User: The target is a copper chaperone from a Sphingobacteriales bacterium.

Target sequence: MKNIIAVFIFLLTAHGANAQQKLVVTAKISIPTMQGQPCKERLEQFLKYEEGVTKAVVDIRKKIVTVTFYTDHTNIENIKTAIANCGFDADDVKANEEVYKKLPTDCKKPEDRPGYDPKKPKKKN

Starting minibinder: SIEEQIEEVEEEIEELQEILQELKRKAVNLPWGETEEQQKYFPKIEVVRIAIFALREILRILRSLQ

A model of the two together, with the target as the first chain:
Amino acid sequence: MKNIIAVFIFLLTAHGANAQQKLVVTAKISIPTMQGQPCKERLEQFLKYEEGVTKAVVDIRKKIVTVTFYTDHTNIENIKTAIANCGFDADDVKANEEVYKKLPTDCKKPEDRPGYDPKKPKKKN
Amino acid sequence: SIEEQIEEVEEEIEELQEILQELKRKAVNLPWGETEEQQKYFPKIEVVRIAIFALREILRILRSLQ
Repeated sequence: MKNIIAVFIFLLTAHGANAQQKLVVTAKISIPTMQGQPCKERLEQFLKYEEGVTKAVVDIRKKIVTVTFYTDHTNIENIKTAIANCGFDADDVKANEEVYKKLPTDCKKPEDRPGYDPKKPKKKN
Repeated sequence: SIEEQIEEVEEEIEELQEILQELKRKAVNLPWGETEEQQKYFPKIEVVRIAIFALREILRILRSLQ
């Protein structure tokens, strides 16, 4: 009890001393393999619980996730790794293959789905 | 000493990070649609994440006193 109270008081005092430091950054990460709403919701859920992350918003159309995080608790590379471990490519970091295979069909790339026809044209550019 | 306190906090953060990573790995490997099982892991993940956050704030304060 006494040690907990002392730590709490110490934290209150020190927060005032450091109130001027800018610690929060917002960044965009490319997630080109993001496919739809259920995948967006799951990735956002896991990123909400990622250490140091305060906000994560996926834009399915743009294939980006916008993340807000404390720079002294985590960094962009850790967040990319967390996205990859959820089964999605993150900028230059490739998705964890074992997790990707477990994704629902609608969350996989079209070429990885049953019935994919390589002769059907994909939109170029 | 402040240095000893820093080392103790750093070690505790490392231990909690290992626990956090295992909880996250288990949650990510759950079948989709297992909402009850996911609800079991996310509160645990949140508690560990909050603990790490508090310890990192303590660490920042301790380092400012050196």

Nothing here is measured; all structures and effects on binding are a model's predictions.

Is the binder with V28F/R56Q predicted to be weaker or stronger?

Model: Much weaker, by prediction. In the starting binder, V28 on helix 1 nestles against target F46, C86 and V99, with a backbone hydrogen bond to target R42. R56 on helix 2 forms a salt bridge with target E51 and rests on target H73. The variant has no reliable bound structure. Phenylalanine may crowd its site, and glutamine gives up the charge pairing, but either could be responsible.

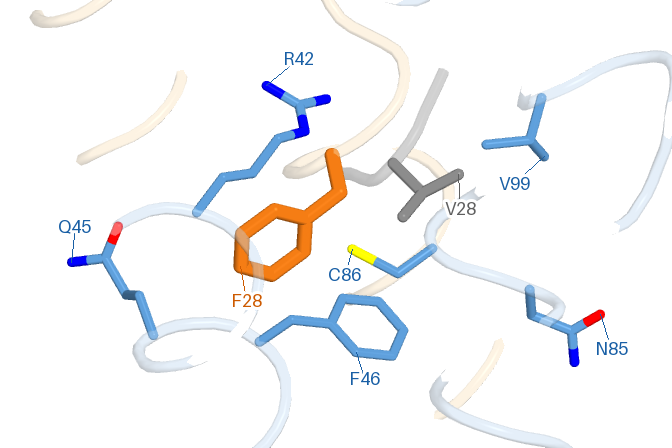
Binder V28F, with the old side chain gray, the new one orange, and target residues including R42, F46, C86 and V99 blue. Only one of the repeated predictions is pictured each time, with dashes for its possible hydrogen bonds; only those that persist from model to model count as bonds in the text.

User: Tell me whether the E57D/L62M variant gains or loses predicted affinity.

Model: It loses predicted affinity. Both substitutions are on helix 2. Like E57, the shorter D57 hydrogen-bonds to target H73 and sits near the like charge of target D72. Neither leucine nor methionine at binder position 62 touches the target consistently, so the contacts leave the loss unexplained.

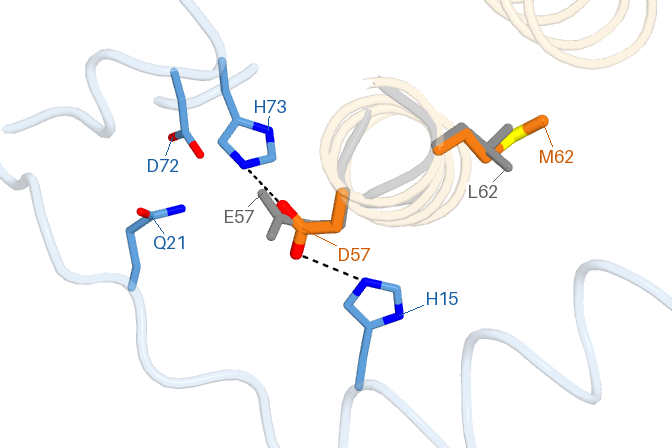
E57D/L62M, with the old binder laid onto the new pose, and target H15, Q21, D72 and H73.

User: Should I expect K24R to leave binding intact, or change it?

Model: Expect a change for the worse. On helix 1, K24 forms a salt bridge with target E50. Arginine keeps it and adds hydrogen bonds to the backbone of target F46 and Y49, while binder R49 gains others to the backbone of target K48 and E50. These additions do not explain the decline, and they show that extra contacts need not improve a design.

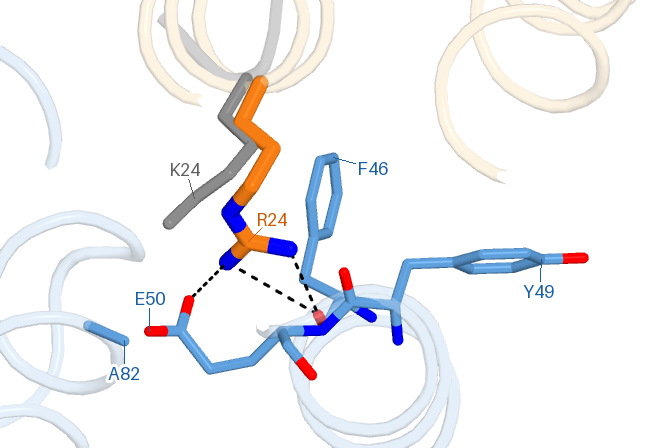
K24R with target F46, Y49, E50 and A82.

User: Claim: the I61A variant and the current lead bind about equally. True or false?

Model: True, they are predicted to bind about equally. Position 61 on the binder's helix 2 makes no lasting contact with the target either way, so trimming it presumably costs the interface little. Binder R49 picks up hydrogen bonds to the backbone of target K48 and E50, without evident benefit. The starting design remains the current lead.

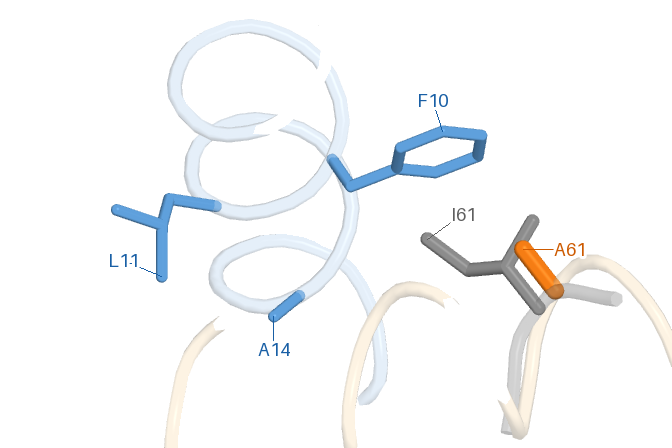
I61A with target F10, L11 and A14.

User: Verdict on W32I/S64Y?

Model: Highly detrimental in the prediction. W32, in the loop between the binder's helices, spreads its broad ring across target P38, C39, R42, L103, P104 and C107, whereas S64 on helix 2 has no regular partner. The variant cannot be placed on the target with confidence. Isoleucine probably cannot cover tryptophan's patch, although an effect of S64Y cannot be excluded.

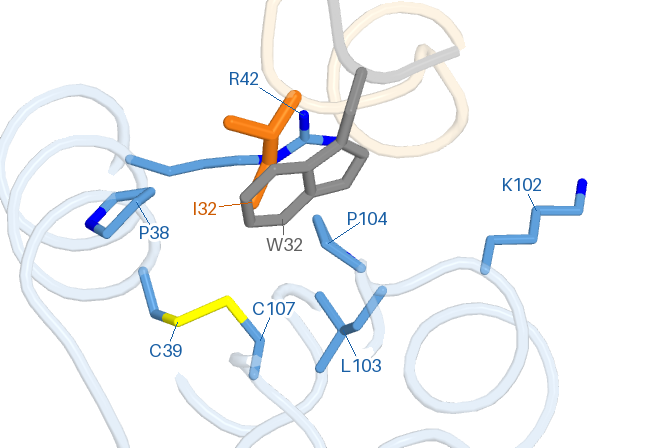
W32I with target P38, C39, R42, L103, P104 and C107.

User: Weaker or stronger: the binder with E46N/I52V?

Model: Neither; predicted binding is about the same. On helix 2, N46 lies against target Y49 as E46 does, and V52 touches target E51 as I52 does. These contacts appear to survive shorter side chains and the loss of a negative charge. The pair is not carried forward.

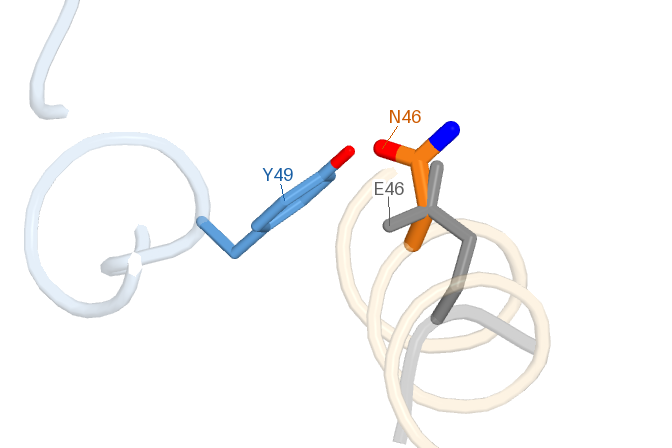
E46N with target Y49.

User: Does the F53S variant gain or lose affinity for the target?

Model: It loses a great deal of predicted affinity. F53 on helix 2 leans against the rings of target Y70 and H73. With serine, no dependable binding arrangement emerges. A small polar side chain probably cannot replace the broad surface that phenylalanine offers those rings.

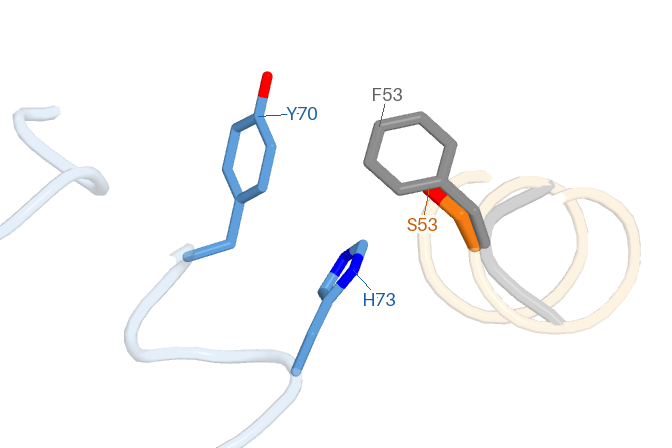
F53S, laid onto the earlier design's pose, with target Y70 and H73.

User: Should I expect K24Q to preserve binding, or change it?

Model: Expect binding to stay about the same. Glutamine exchanges the salt bridge to target E50 for a hydrogen bond to the backbone of target Y49, and binder R49 gains one to the backbone of target E50. A positive charge at binder position 24 therefore seems dispensable. The current lead is unchanged.

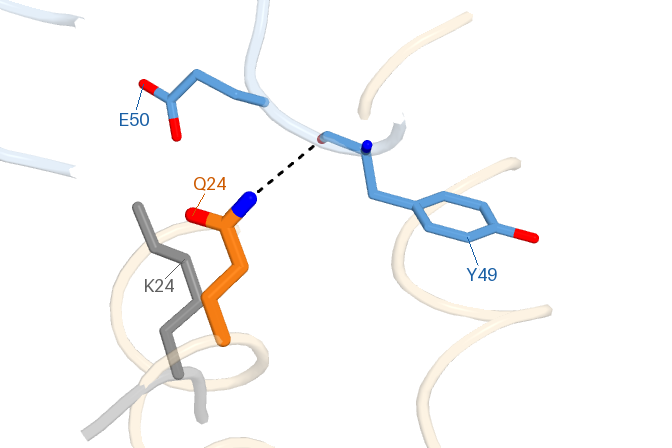
K24Q with target Y49 and E50.

User: Claim: the F53M variant binds about as well as the current lead. True or false?

Model: False; it is predicted to bind far worse. Methionine replaces the ring that meets target Y70 and H73 with a flexible hydrophobic chain, and the binder's placement becomes uncertain. This suggests that hydrophobicity alone is insufficient here.

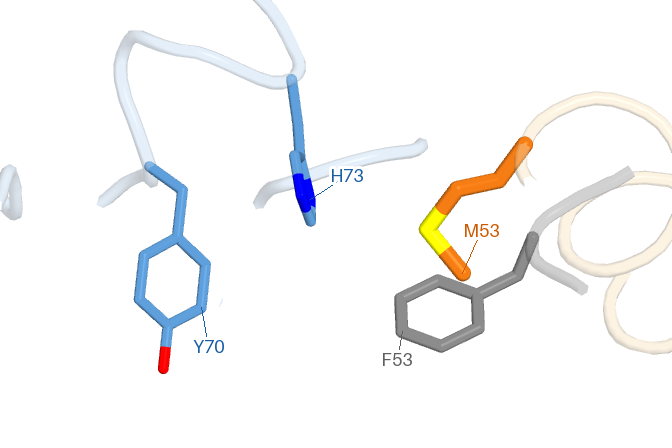
F53M with target Y70 and H73.

User: Verdict on F53I?

Model: Strongly detrimental to predicted binding. Again there is no trustworthy complex to inspect. Isoleucine is hydrophobic but branched, with no flat face to present to target Y70 and H73. Taken with serine and methionine, it points to a need for phenylalanine's aromatic shape.

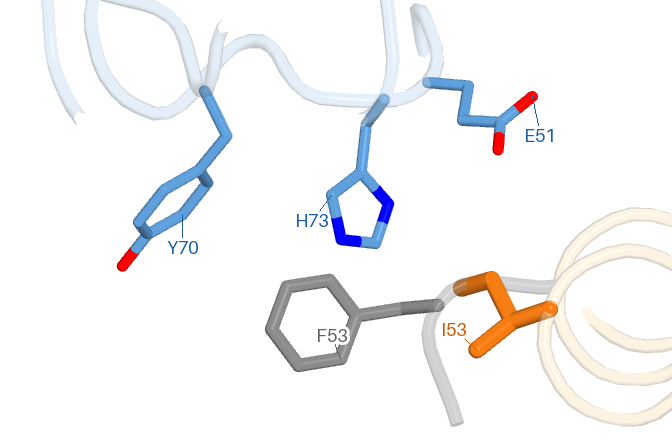
F53I with target E51, Y70 and H73.

User: Weaker or stronger: the binder with K24F/V28A?

Model: Stronger, by prediction, and this variant becomes the current lead. F24 gives up lysine's salt bridge and lies against target F46, Y49 and E50. One helical turn away, A28 keeps the backbone hydrogen bond to target R42 and the contacts with target F46 and V99, but no longer reaches C86. Binder N29 gains a backbone hydrogen bond to target K102, while binder W32 loses touch with target C107.

A ring plausibly suits this aromatic patch better than lysine does, and the smaller alanine may help it settle. Because the substitutions arrive together, neither can take the credit alone.

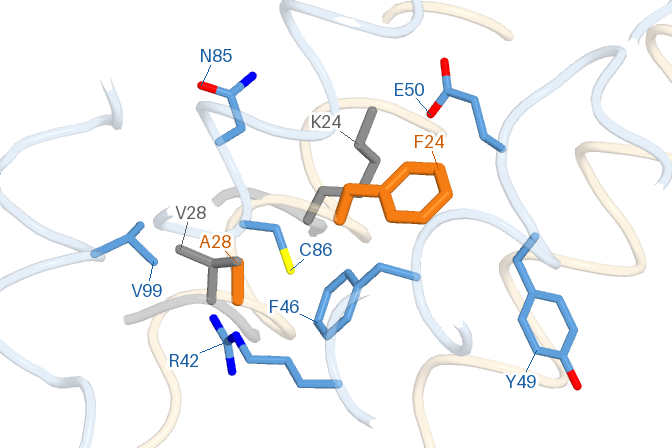
K24F/V28A with target R42, F46, Y49, E50, C86 and V99.

User: Tell me whether adding L20H to that lead gains or loses affinity.

Model: It gains predicted affinity. On helix 1, L20 only grazes target E51, whereas histidine hydrogen-bonds to the backbone of target Y49 and rests against target E50. A ring that can donate a hydrogen bond seems better suited than leucine to this polar stretch. Meanwhile, binder F24 trades target Y49 and E50 for the less polar A82 and C86, which may also help, and binder R49 loses a hydrogen bond to the backbone of target Y49. The current lead now carries L20H/K24F/V28A.

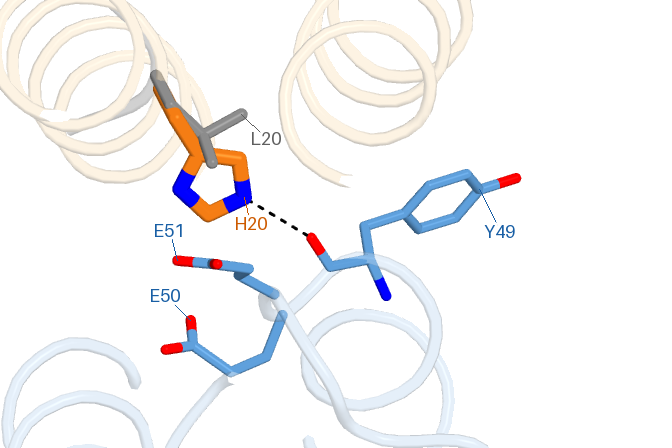
L20H with target Y49, E50 and E51.

User: Should I expect A27Y to leave binding intact, or change it?

Model: Expect a large change for the worse. A27 on helix 1 touches target F46. Tyrosine keeps that contact and adds a hydrogen bond to target Q45, and binder W32 regains target C107. However, binder F24 comes away from target A82 and C86, and binder N29 loses its backbone hydrogen bond to target K102. The bulky ring may keep helix 1 from seating closely.

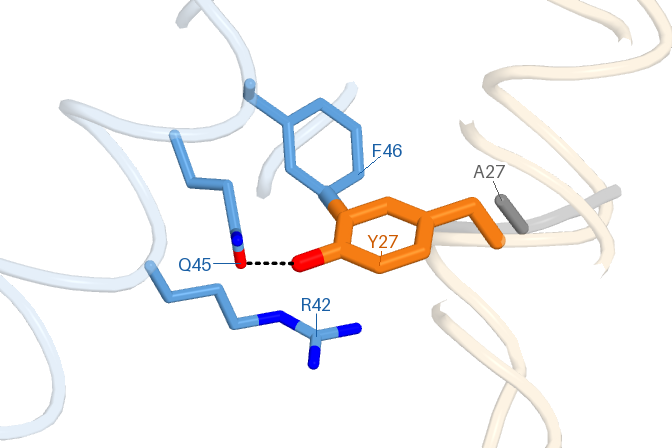
A27Y with target R42, Q45 and F46.

User: Claim: the I52F variant and the current lead bind about equally. True or false?

Model: False; the variant's computed binding is worse. Phenylalanine touches target E51 as isoleucine does, but the hydrogen bond from binder Q17 to that glutamate disappears. Since the smaller valine is tolerated in E46N/I52V, added bulk may be what disturbs this spot.

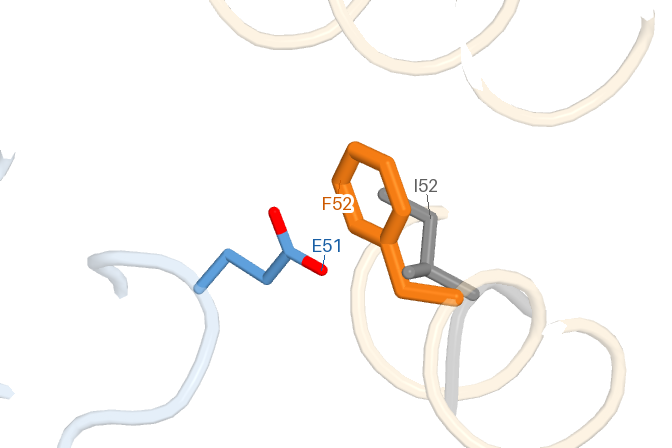
I52F with target E51.

User: Verdict on Q17R?

Model: Neutral, as predicted, so it is not kept. On helix 1, glutamine's hydrogen bond to target E51 becomes a salt bridge. That glutamate already pairs with binder R56, so a second positive partner may have little to add.

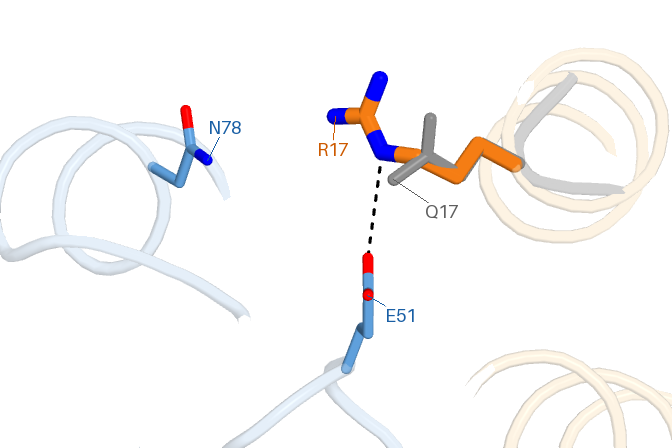
Q17R, with the old binder laid onto the new pose, and target E51 and N78.

User: Weaker or stronger: the binder with F42E/R49K?

Model: Weaker in the prediction. On helix 2, F42 covers target Q45, F46 and Y49, of which glutamate retains only Y49. Binder K49 still touches target Y49, but replaces arginine's hydrogen bonds to the backbone of target E50 and V53 with one to that of K48.

Elsewhere, binder E46 loses target Y49 and binder F53 loses target Y70. In return, binder Q38 hydrogen-bonds to target Q45, and binder R60 no longer sits near the like charge of target K22. Reduced aromatic packing could explain the loss, but this variant does not separate the substitutions.

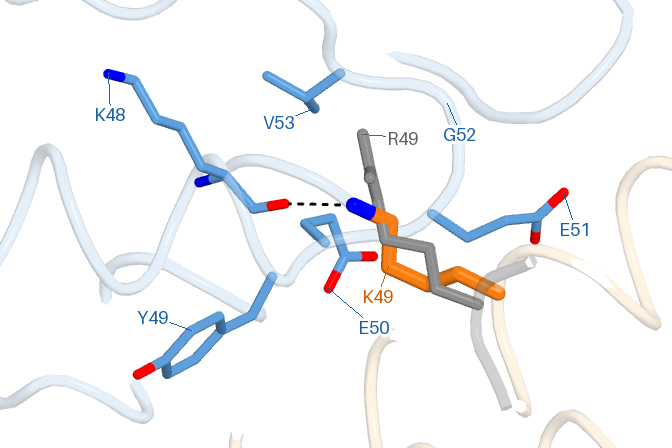
R49K with target K48, Y49, E50 and V53.

User: Tell me whether F42E alone gains or loses affinity.

Model: It loses modelled affinity. Glutamate hydrogen-bonds to target Q45 and touches target Y49, but the contact with target F46 is gone. Binder E57 also loses a salt bridge to target K22, while binder R60 is relieved of that lysine's like charge. A charged group seems a poor substitute for a ring among aromatic neighbours. F42E is thus harmful by itself, which leaves the effect of R49K unsettled.

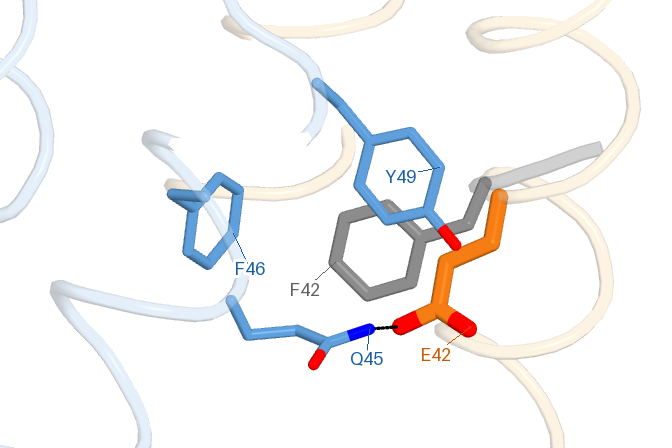
F42E with target Q45, F46 and Y49.

User: Should I expect W32F/F42E to preserve binding, or change it?

Model: Expect it to become far worse. F32 still meets target P38, R42 and P104 but misses L103, and binder E42 makes the same contacts as it does alone. Binder H20 also slips off target E50, and binder F24 off target A82. The drop exceeds that of F42E alone, suggesting that the smaller loop ring adds its own cost in this background.

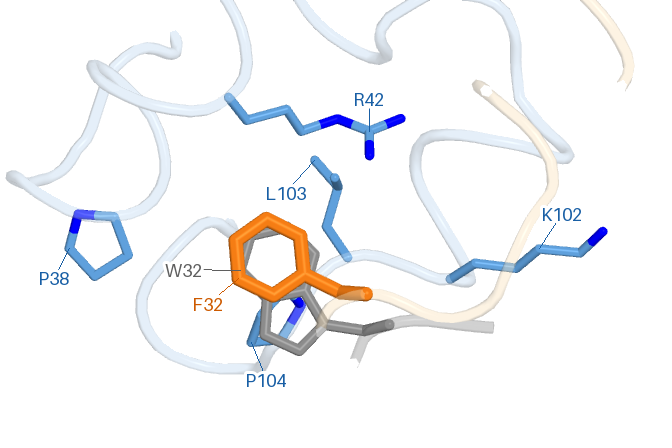
W32F, with the old binder laid onto the new pose, and target P38, R42, L103 and P104.

User: Claim: the A27E/E46V variant and the current lead bind about equally. True or false?

Model: False; the variant is predicted to bind much worse. In the current lead, binder A27 touches target F46 and binder E46 touches target Y49, but the variant yields no convincing complex. Glutamate may bring unwelcome bulk and charge beside target F46, and valine is generally less favorable in a helix. Their contributions cannot be separated.

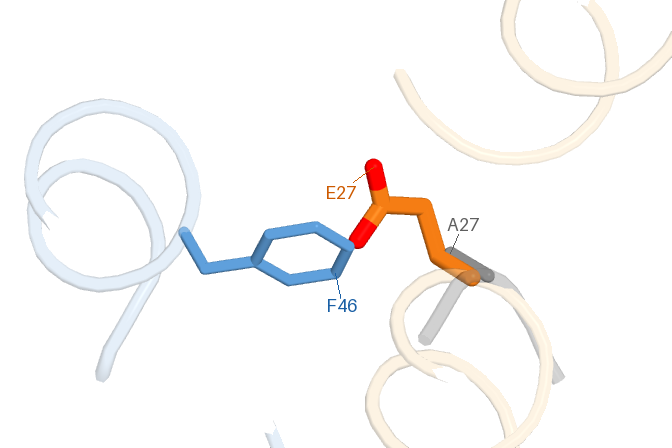
A27E, laid onto the earlier design's pose, with target F46.

User: Which design comes out best overall?

Model: The L20H/K24F/V28A variant, which has a confidently modelled interface and is predicted to bind far better than the starting design.

Final sequence: SIEEQIEEVEEEIEELQEIHQELFRKAANLPWGETEEQQKYFPKIEVVRIAIFALREILRILRSLQ

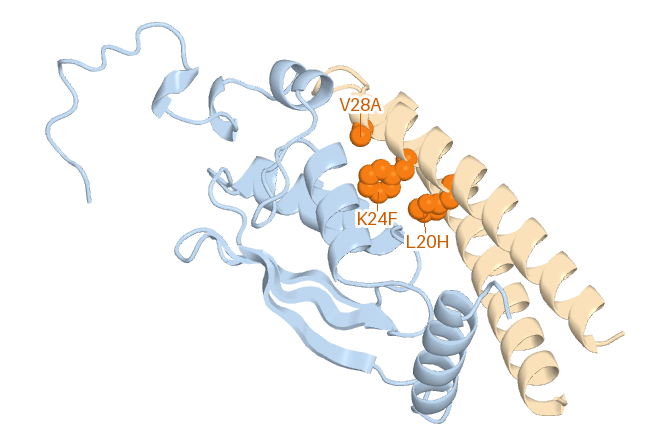
The whole final complex, with the target pale blue, the binder pale orange and the side chains that differ from the start as orange spheres.

User: What does this target want from a binder?

Model: The predictions favor aromatic side chains spread along the interface: binder F24 against target F46, A82 and C86; binder W32 against target P38, R42, L103 and P104; binder F42 against target Q45, F46 and Y49; and binder F53 against target Y70 and H73. Single substitutions support F42 and especially F53, while the evidence for F24 and W32 comes from pairs.

They also favor small residues at binder positions 27 and 28, beside target F46, although position 28 never changes alone. Along target Y49 to E51, polar partners appear useful: binder H20 improves on leucine, and the best design retains hydrogen bonds from its Q17 and R49 and a salt bridge from its R56.

On the binder, the predictions argue against shrinking or removing the aromatic anchors, adding bulk at positions 27, 52 and probably 28, or placing arginine at 24. An added hydrogen bond or salt bridge is no assurance of better predicted binding, particularly when it comes at the expense of aromatic packing.